The starting design was a 76-residue minibinder that lay with its first and third helices against the DNA-directed RNA polymerase sigma-70 factor from Alteromonadaceae.

Target sequence: MSRDVTLGQGFEDVFAQYGAILSRVANSYEANEAMQQELLQEIAIAVWQGLSRFKGDSSVKTYILKIAHNRAVTHVANQVKRLDTHQYDHDDLGSDGFASHTQSPEEMSSQHQSLERLMRAVRALPLQSRQVLTLSLEGLSYDEIADVCGLTKNHVGVILKRAKQSIMQEQPHA

Starting binder: MSESDRRFFNWFGDYLEASVDFKNAKAAGGKVSPEELRREKERLLRIVEEGAKDPAIAEFLRELGQSILDAIAEVQ

In silico complex, binder last:
């Protein structure tokens, strides 16, 4: 690539400015660390490429999240196909092994444990509910969420209410 | 479940309800007075501020709180 330095700087700038948001999207859709990093990389490239086509008809944050979530949904669909044929790890490791794979549960702070339980609950949501909830957590308005998801504003509200109920009912005290 | 988990999820439920109420008020456009929108915004901000004082909630707010505060400020 004749402009590797320029392209690398552009990509690095996108990641520096938006990396935390993109990382949260990847975490919402993929629990396996290696695959999460692959998804994050795919998202970052798609966002970087898409920014050159951004026309200012929404906020940059909304535009980025639209690209990121669309790529993440595709990743989940491909993951379903992988589960039908084979996995990186066996099924039982996929449900419990993440905390013990990286660190033991005893080494994690109590704040990190609550966030990880939330993220597990989010990943357990139906895909549309997960998308709507995560966009809401990033601060998007109903209009913005509806645009990203191809939904009406009223439907966004219904989905959020259901997502809240699902997350709260999985806890000992809802 | 630990007491810190109980505090976190109770707070999270309150936060979700307030954010839904704020987003509904914003989506109503001109049908909601500026005072009603400001009241919903202030309620949401108080929930975020109270959560910031609780260590059980602080990690969540470190990860997402800036995005939430920025989005709330944009409604000004």
């Amino acid at each position: 690539m004749s402009r590797d330095v320029t392209l690398g700087q552009g990509f690095e700038d996108v990641f520096a400015q938006y990396g935390a948001i993109l990382s949260r999207v990847a975490n919402s859709y993929e629990a396996n660390e290696a695959m999460q990093q692959e998804l994050l990389q795919e998202i970052a490239i798609a966002v970087w490429q898409g920014l050159s086509r951004f026309k200012g008809d929404s906020s940059v944050k909304t535009y980025i999240l639209k690209i990121a979530h669309n790529r993440a949904v595709t990743h989940v669909a491909n993951q379903v196909k992988r589960l039908d044929t084979h996995q990186y790890d066996h099924d039982d490791l996929g449900s419990d092994g993440f905390a013990s794979h990286t660190q033991s549960p005893e080494e994690m702070s109590s704040q990190h444990q609550s966030l990880e339980r939330l993220m597990r609950a989010v990943r357990a949501l139906p895909l549309q509910s997960r998308q709507v909830l995560t966009l809401s957590l990033e601060g998007l308005s109903y209009d913005e969420i509806a645009d990203v998801c191809g939904l009406t504003k009223n439907h966004v509200g219904v989905i959020l209410k259901r997502a809240k109920q699902s997350i709260m009912q999985e806890q000992p005290h809802a | 479940m630990s007491e810190s988990d109980r505090r976190f999820f109770n707070w999270f439920g309150d936060y979700l309800e307030a954010s839904v109420d704020f987003k509904n008020a914003k989506a109503a456009g001109g049908k909601v007075s500026p005072e009603e929108l400001r009241r919903e915004k202030e309620r949401l901000l108080r929930i975020v501020e109270e959560g910031a004082k609780d260590p059980a909630i602080a990690e969540f707010l470190r990860e997402l709180g800036q995005s939430i505060l920025d989005a709330i400020a944009e409604v000004q």

All structures and effects described here were computed, and remain plausible predictions that no measurement has checked.

On binder helix 1, F8, F9, F12 and L16 covered a hydrophobic surface that included target L118, L133, L137 and I167. Salt bridges flanked it, joining binder D5 to target R117 and binder E17 to target K164. Farther along, binder K23 and N24 rested on target Y142. On helix 3, binder E59, F60, L64 and S67 met target H112, L118, R24 and E138, respectively.

## Variant 1: F8→Q

The F8→Q variant's predicted affinity was lower than that of the starting design. Binder F8, on helix 1, had rested against target S114 and L118, whereas the glutamine variant could not be placed reliably. A polar amide was probably a poor partner for the leucine. The start remained the working design.

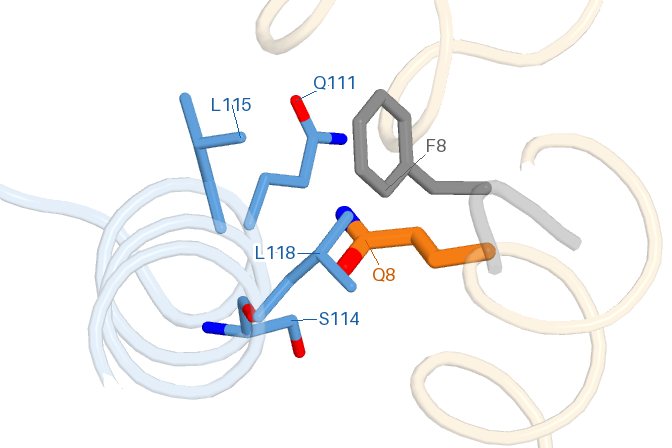
F8→Q, with the old side chain in gray, the new one in orange, and target Q111, S114, L115 and L118 in blue. Each close-up shows one of several predicted models, with close polar atoms joined by dashes; the text follows the consensus of the predictions, so the two can differ.

## Variant 2: F8→M

F8→M appeared to improve predicted binding greatly. Methionine kept the contacts with target S114 and L118 and added L115, perhaps because a flexible hydrophobic chain could settle between the leucines. Binder S4 also gained a hydrogen bond to target S114, while binder F9 and F12 reached target A121 and L133, respectively. This became the working design.

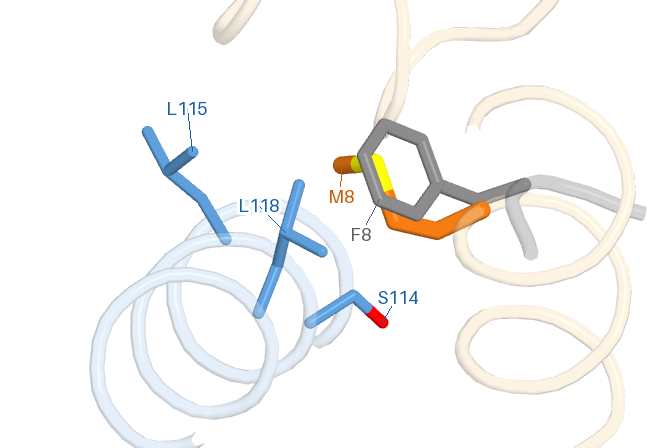
F8→M beside target S114, L115 and L118.

## Variant 3: E17→F

E17→F was predicted to make a far worse binder. Binder E17, on helix 1, had formed a salt bridge with target K164, and without it no dependable pose emerged. An uncharged ring cannot replace that pairing, which may explain the loss. E17 was retained.

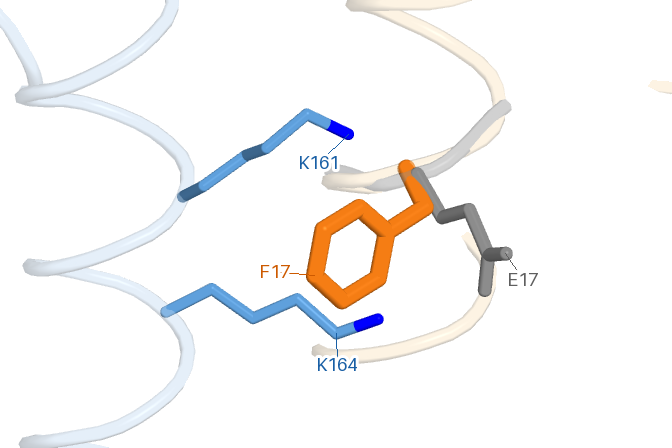
E17→F overlaid on the earlier pose, with target K161 and K164.

## Variant 4: L64→R

Once L64→R was in the sequence, computed affinity was higher. On helix 3, the leucine had touched target R24 and L137. Arginine kept only R24 and brought like charges close together, so its own contacts did not readily explain the gain. A new hydrogen bond from binder N24 to target Y142 may have contributed. The working design now carried M8 and R64.

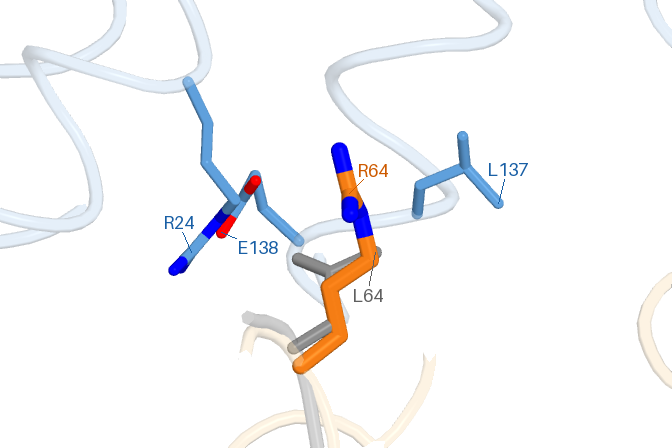
L64→R beside target R24, L137 and E138.

## Variant 5: L16→W

Compared with the working design, the L16→W variant had much lower modelled affinity. Tryptophan kept this helix 1 position's contacts with target L133 and K164 and added L160 and A163. Its neighbours changed partners, however: binder V20 moved from target L160 to Y142, binder K23 moved from target Y142 to G139, and binder N24 lost its hydrogen bond to target Y142. The bulky ring may have unsettled the helix, at a cost that a new hydrogen bond from binder R64 to target N27 did not offset. L16 stayed.

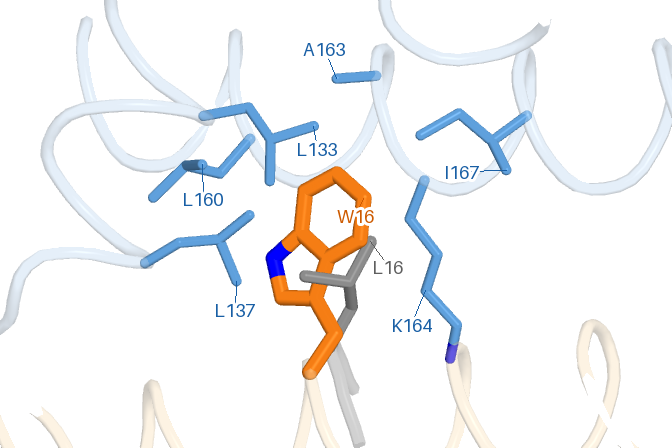
L16→W among target L133, L137, L160, A163, K164 and I167.

## Variant 6: D5→L + F12→N

D5→L + F12→N appeared to impair predicted binding, and the binder took a different pose. Binder D5 had hydrogen-bonded to target S114 and paired with R117, while binder F12 had covered target L118, L137 and I167. Now the leucine lay on target L118 and I167, and the asparagine touched target L115 and hydrogen-bonded to N27. Reversing the polar and hydrophobic pattern of helix 1 probably favored the shift, although the two effects could not be separated. Neither mutation was kept.

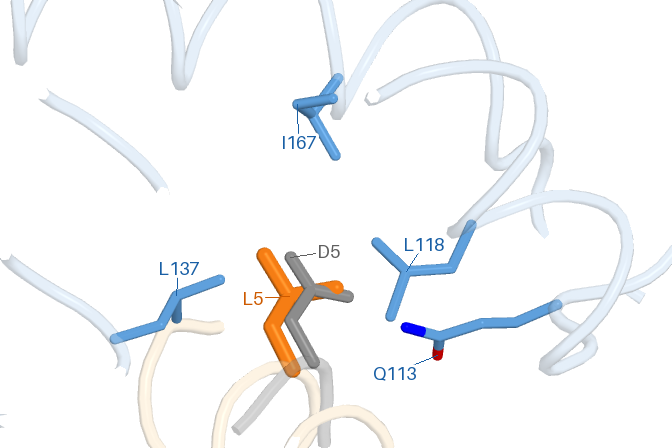
D5→L with the old binder overlaid on the new pose, showing target Q113, L118, L137 and I167.

## Variant 7: D5→Y + E59→D

The prediction for D5→Y + E59→D was a much weaker binder. Tyrosine removed the charge that had paired with target R117. On helix 3, aspartate shortened a side chain that had hydrogen-bonded to target H112 and touched L115. Either change could have mattered, and the pose was too uncertain to show new contacts. Both were dropped.

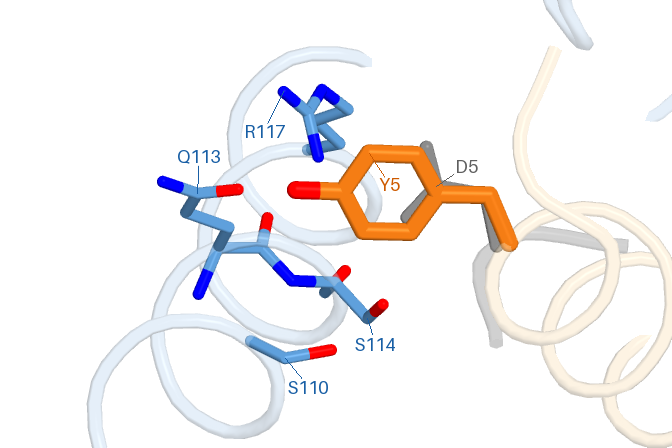
D5→Y overlaid on the earlier pose, with target S110, Q113, S114 and R117.

## Variant 8: M8→F

With M8→F in place, predicted affinity rose. Both side chains touched target S114, L115 and L118. Elsewhere, binder L16, V20 and K23 gained contacts with target L160, Y142 and G139, respectively. Target S114 lost its hydrogen bond with binder S4 and a backbone hydrogen bond with binder D5, and binder F9 left target A121.

This reversed a mutation that had helped greatly while the binder still carried L64. The preference at position 8 thus seemed to depend on position 64, though the contacts did not show why. The new working design differed from the start only by L64→R.

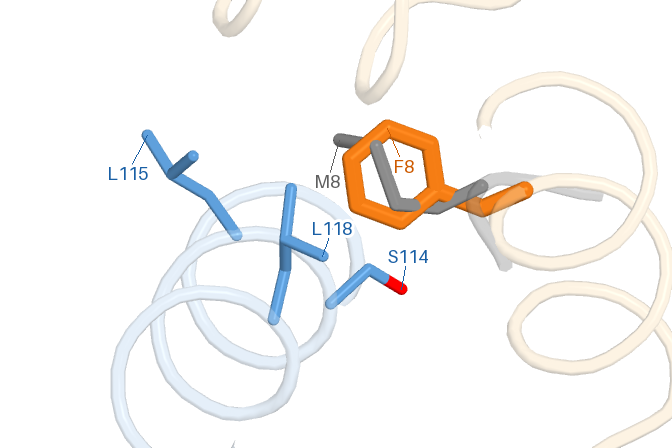
M8→F beside target S114, L115 and L118.

## Variant 9: N24→V + R64→H

The N24→V + R64→H variant's computed affinity fell far below that of the working design. Binder N24 had rested on target Y142. Binder R64 by now lay against target R24 and M119, hydrogen-bonding to the R24 backbone and to N27 and S28. The variant gave no trustworthy pose. Histidine may have been too short for that network, or branched, nonpolar valine may have fitted poorly beside target Y142. Neither was carried forward.

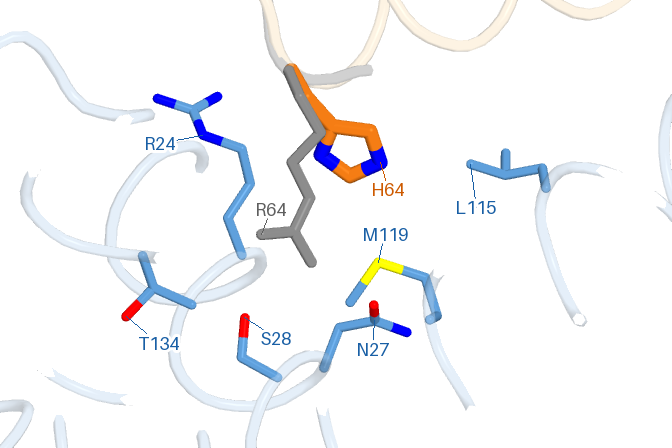
R64→H overlaid on the earlier pose, with target R24, N27, S28, L115, M119 and T134.

## Variant 10: F12→Y

F12→Y appeared to weaken modelled binding severely. Binder F12 had sat among target L118, L137 and I167, and adding one hydroxyl left the binder without a well-defined placement. Burying a polar group among those hydrophobic side chains was probably costly, which would also fit the earlier variant containing F12→N. F12 stayed.

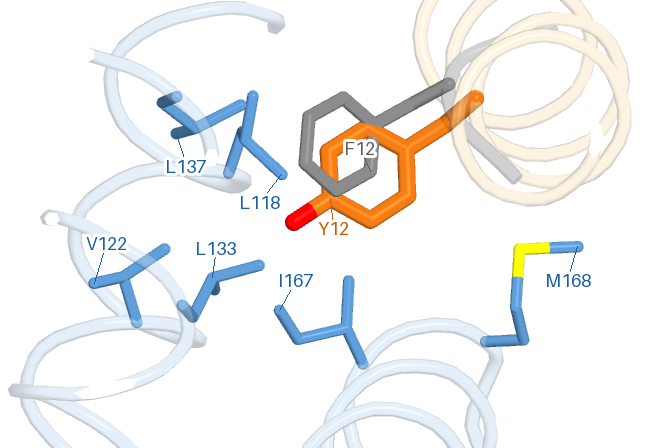
F12→Y overlaid on the earlier pose, with target L118, V122, L133, L137, I167 and M168.

## Variant 11: E17→D + K23→I

E17→D + K23→I was predicted to give a better binder. Aspartate preserved the salt bridge to target K164 and also nestled against that lysine. Later in helix 1, binder K23 had touched target G139 and L140, whereas isoleucine met G139 and S141 in the same loop. Binder L16 lost contact with target L160. A closer fit of the acid or a compact nonpolar group against the loop could have helped, but neither was tested alone. Both entered the working design.

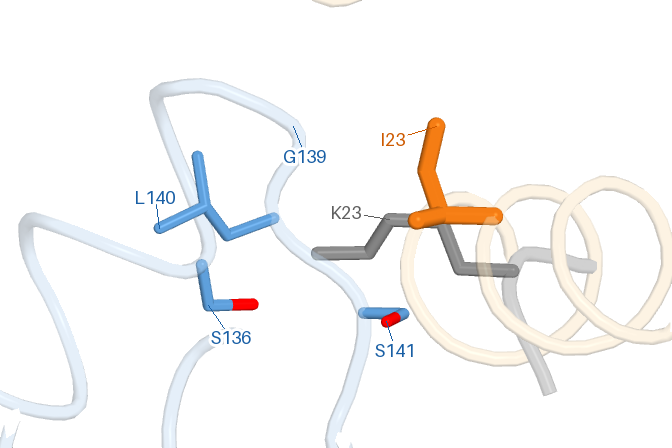
K23→I beside target S136, G139, L140 and S141.

## Variant 12: R64→F

Once R64→F was introduced, expected affinity was about the same. Phenylalanine gave up the hydrogen bonds to target R24, N27 and S28, but lay against R24, N27, L115 and M119. Binder E63 lost its contact with target L115. The broader packing may have compensated for the missing polar bonds. The working design kept R64.

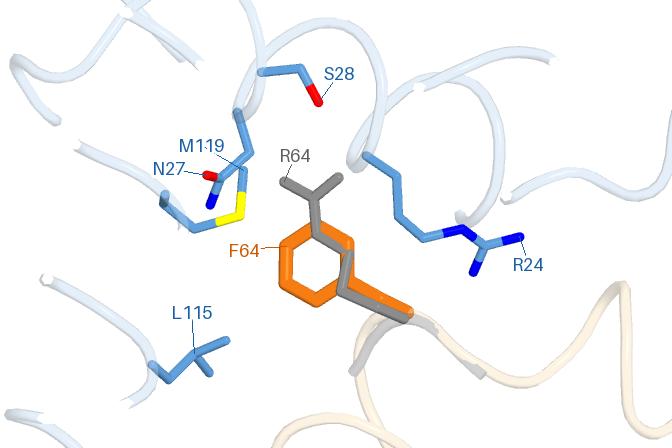
R64→F among target R24, N27, S28, L115 and M119.

## Variant 13: S4→K + R64→Y

The S4→K + R64→Y variant seemed to roughly match the working design in predicted affinity. Binder S4, early in helix 1, had only grazed target S114, and lysine likewise just brushed S110 and S114. Tyrosine lay against target R24, L115 and M119 and kept a hydrogen bond to N27, again suggesting that a large ring could stand in for arginine. Neither mutation was adopted.

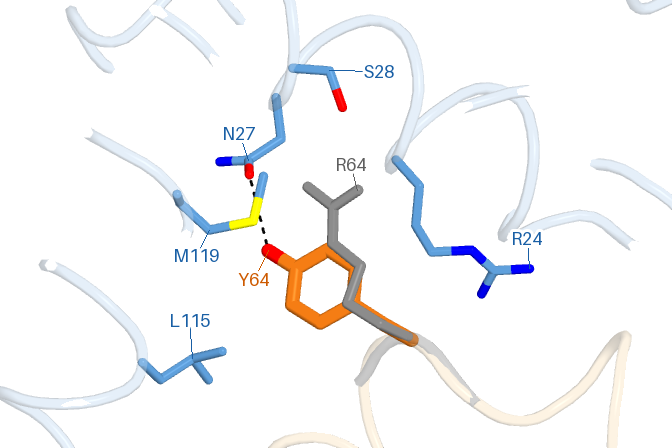
R64→Y among target R24, N27, S28, L115 and M119.

## Variant 14: D17→A

D17→A appeared to impair computed binding sharply. The salt bridge and packing with target K164 disappeared, and the binder shifted to a pose in which alanine touched target R24. Both a small and a large uncharged residue had now fared badly here, suggesting that the negative charge helped to position helix 1. D17 was retained.

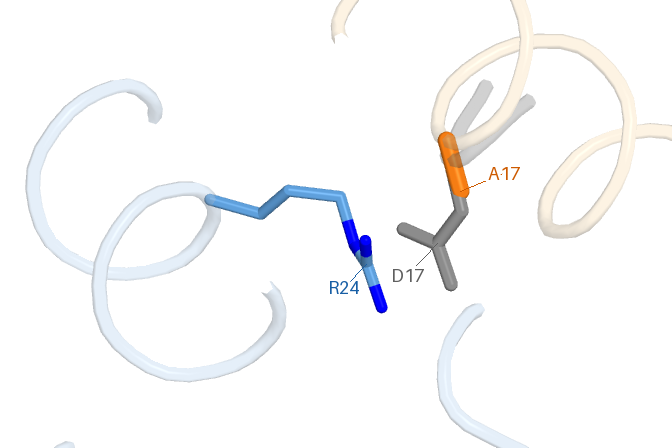
D17→A with the old binder overlaid on the new pose, showing target R24.

## Variant 15: R6→Q

R6→Q was predicted to be a roughly neutral change. Neither arginine nor glutamine made a lasting target contact from this helix 1 position, so the lost charge probably mattered little. The working design was left unchanged.

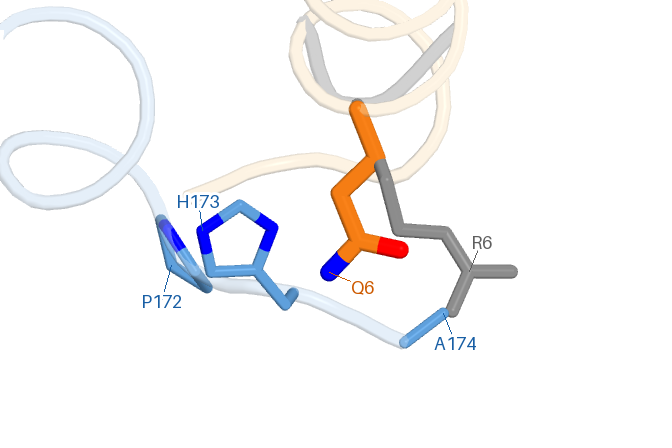
R6→Q shown with target P172, H173 and A174.

## The final design and the target's preferences

The best design was variant 11, which carried E17→D + K23→I + L64→R. It was predicted to bind far better than the start, with a confidently modelled interface.

Final binder: MSESDRRFFNWFGDYLDASVDFINAKAAGGKVSPEELRREKERLLRIVEEGAKDPAIAEFLRERGQSILDAIAEVQ

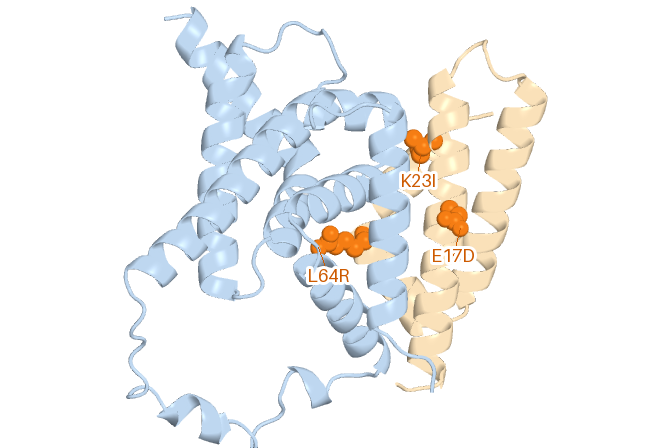
The final complex, with the target in pale blue, the binder in pale orange, and side chains that differ from the start as orange spheres.

The predictions favored a hydrophobic face on binder helix 1, formed by F8, F9, F12 and L16 and supported by F60 from helix 3. Position 8 suited phenylalanine or methionine, depending on the rest of the sequence, but not glutamine. Position 12 favored phenylalanine even over tyrosine, and position 16 favored leucine over the bulkier tryptophan. Beside this face, the clearest preference was for an acid at binder position 17, opposite target K164.

At binder position 64, arginine was favored over leucine, and phenylalanine or tyrosine did about as well as arginine, with all three reaching target R24, N27 and M119. Isoleucine at binder position 23 was favored in combination with D17. Binder D5, N24 and E59 seemed worth keeping, and histidine at 64 worth avoiding, although that evidence came only from paired mutations. Binder positions 4 and 6 appeared tolerant. Above all, the predictions favored keeping polar groups out of the hydrophobic face, avoiding extra bulk at position 16, and preserving the salt bridge to target K164.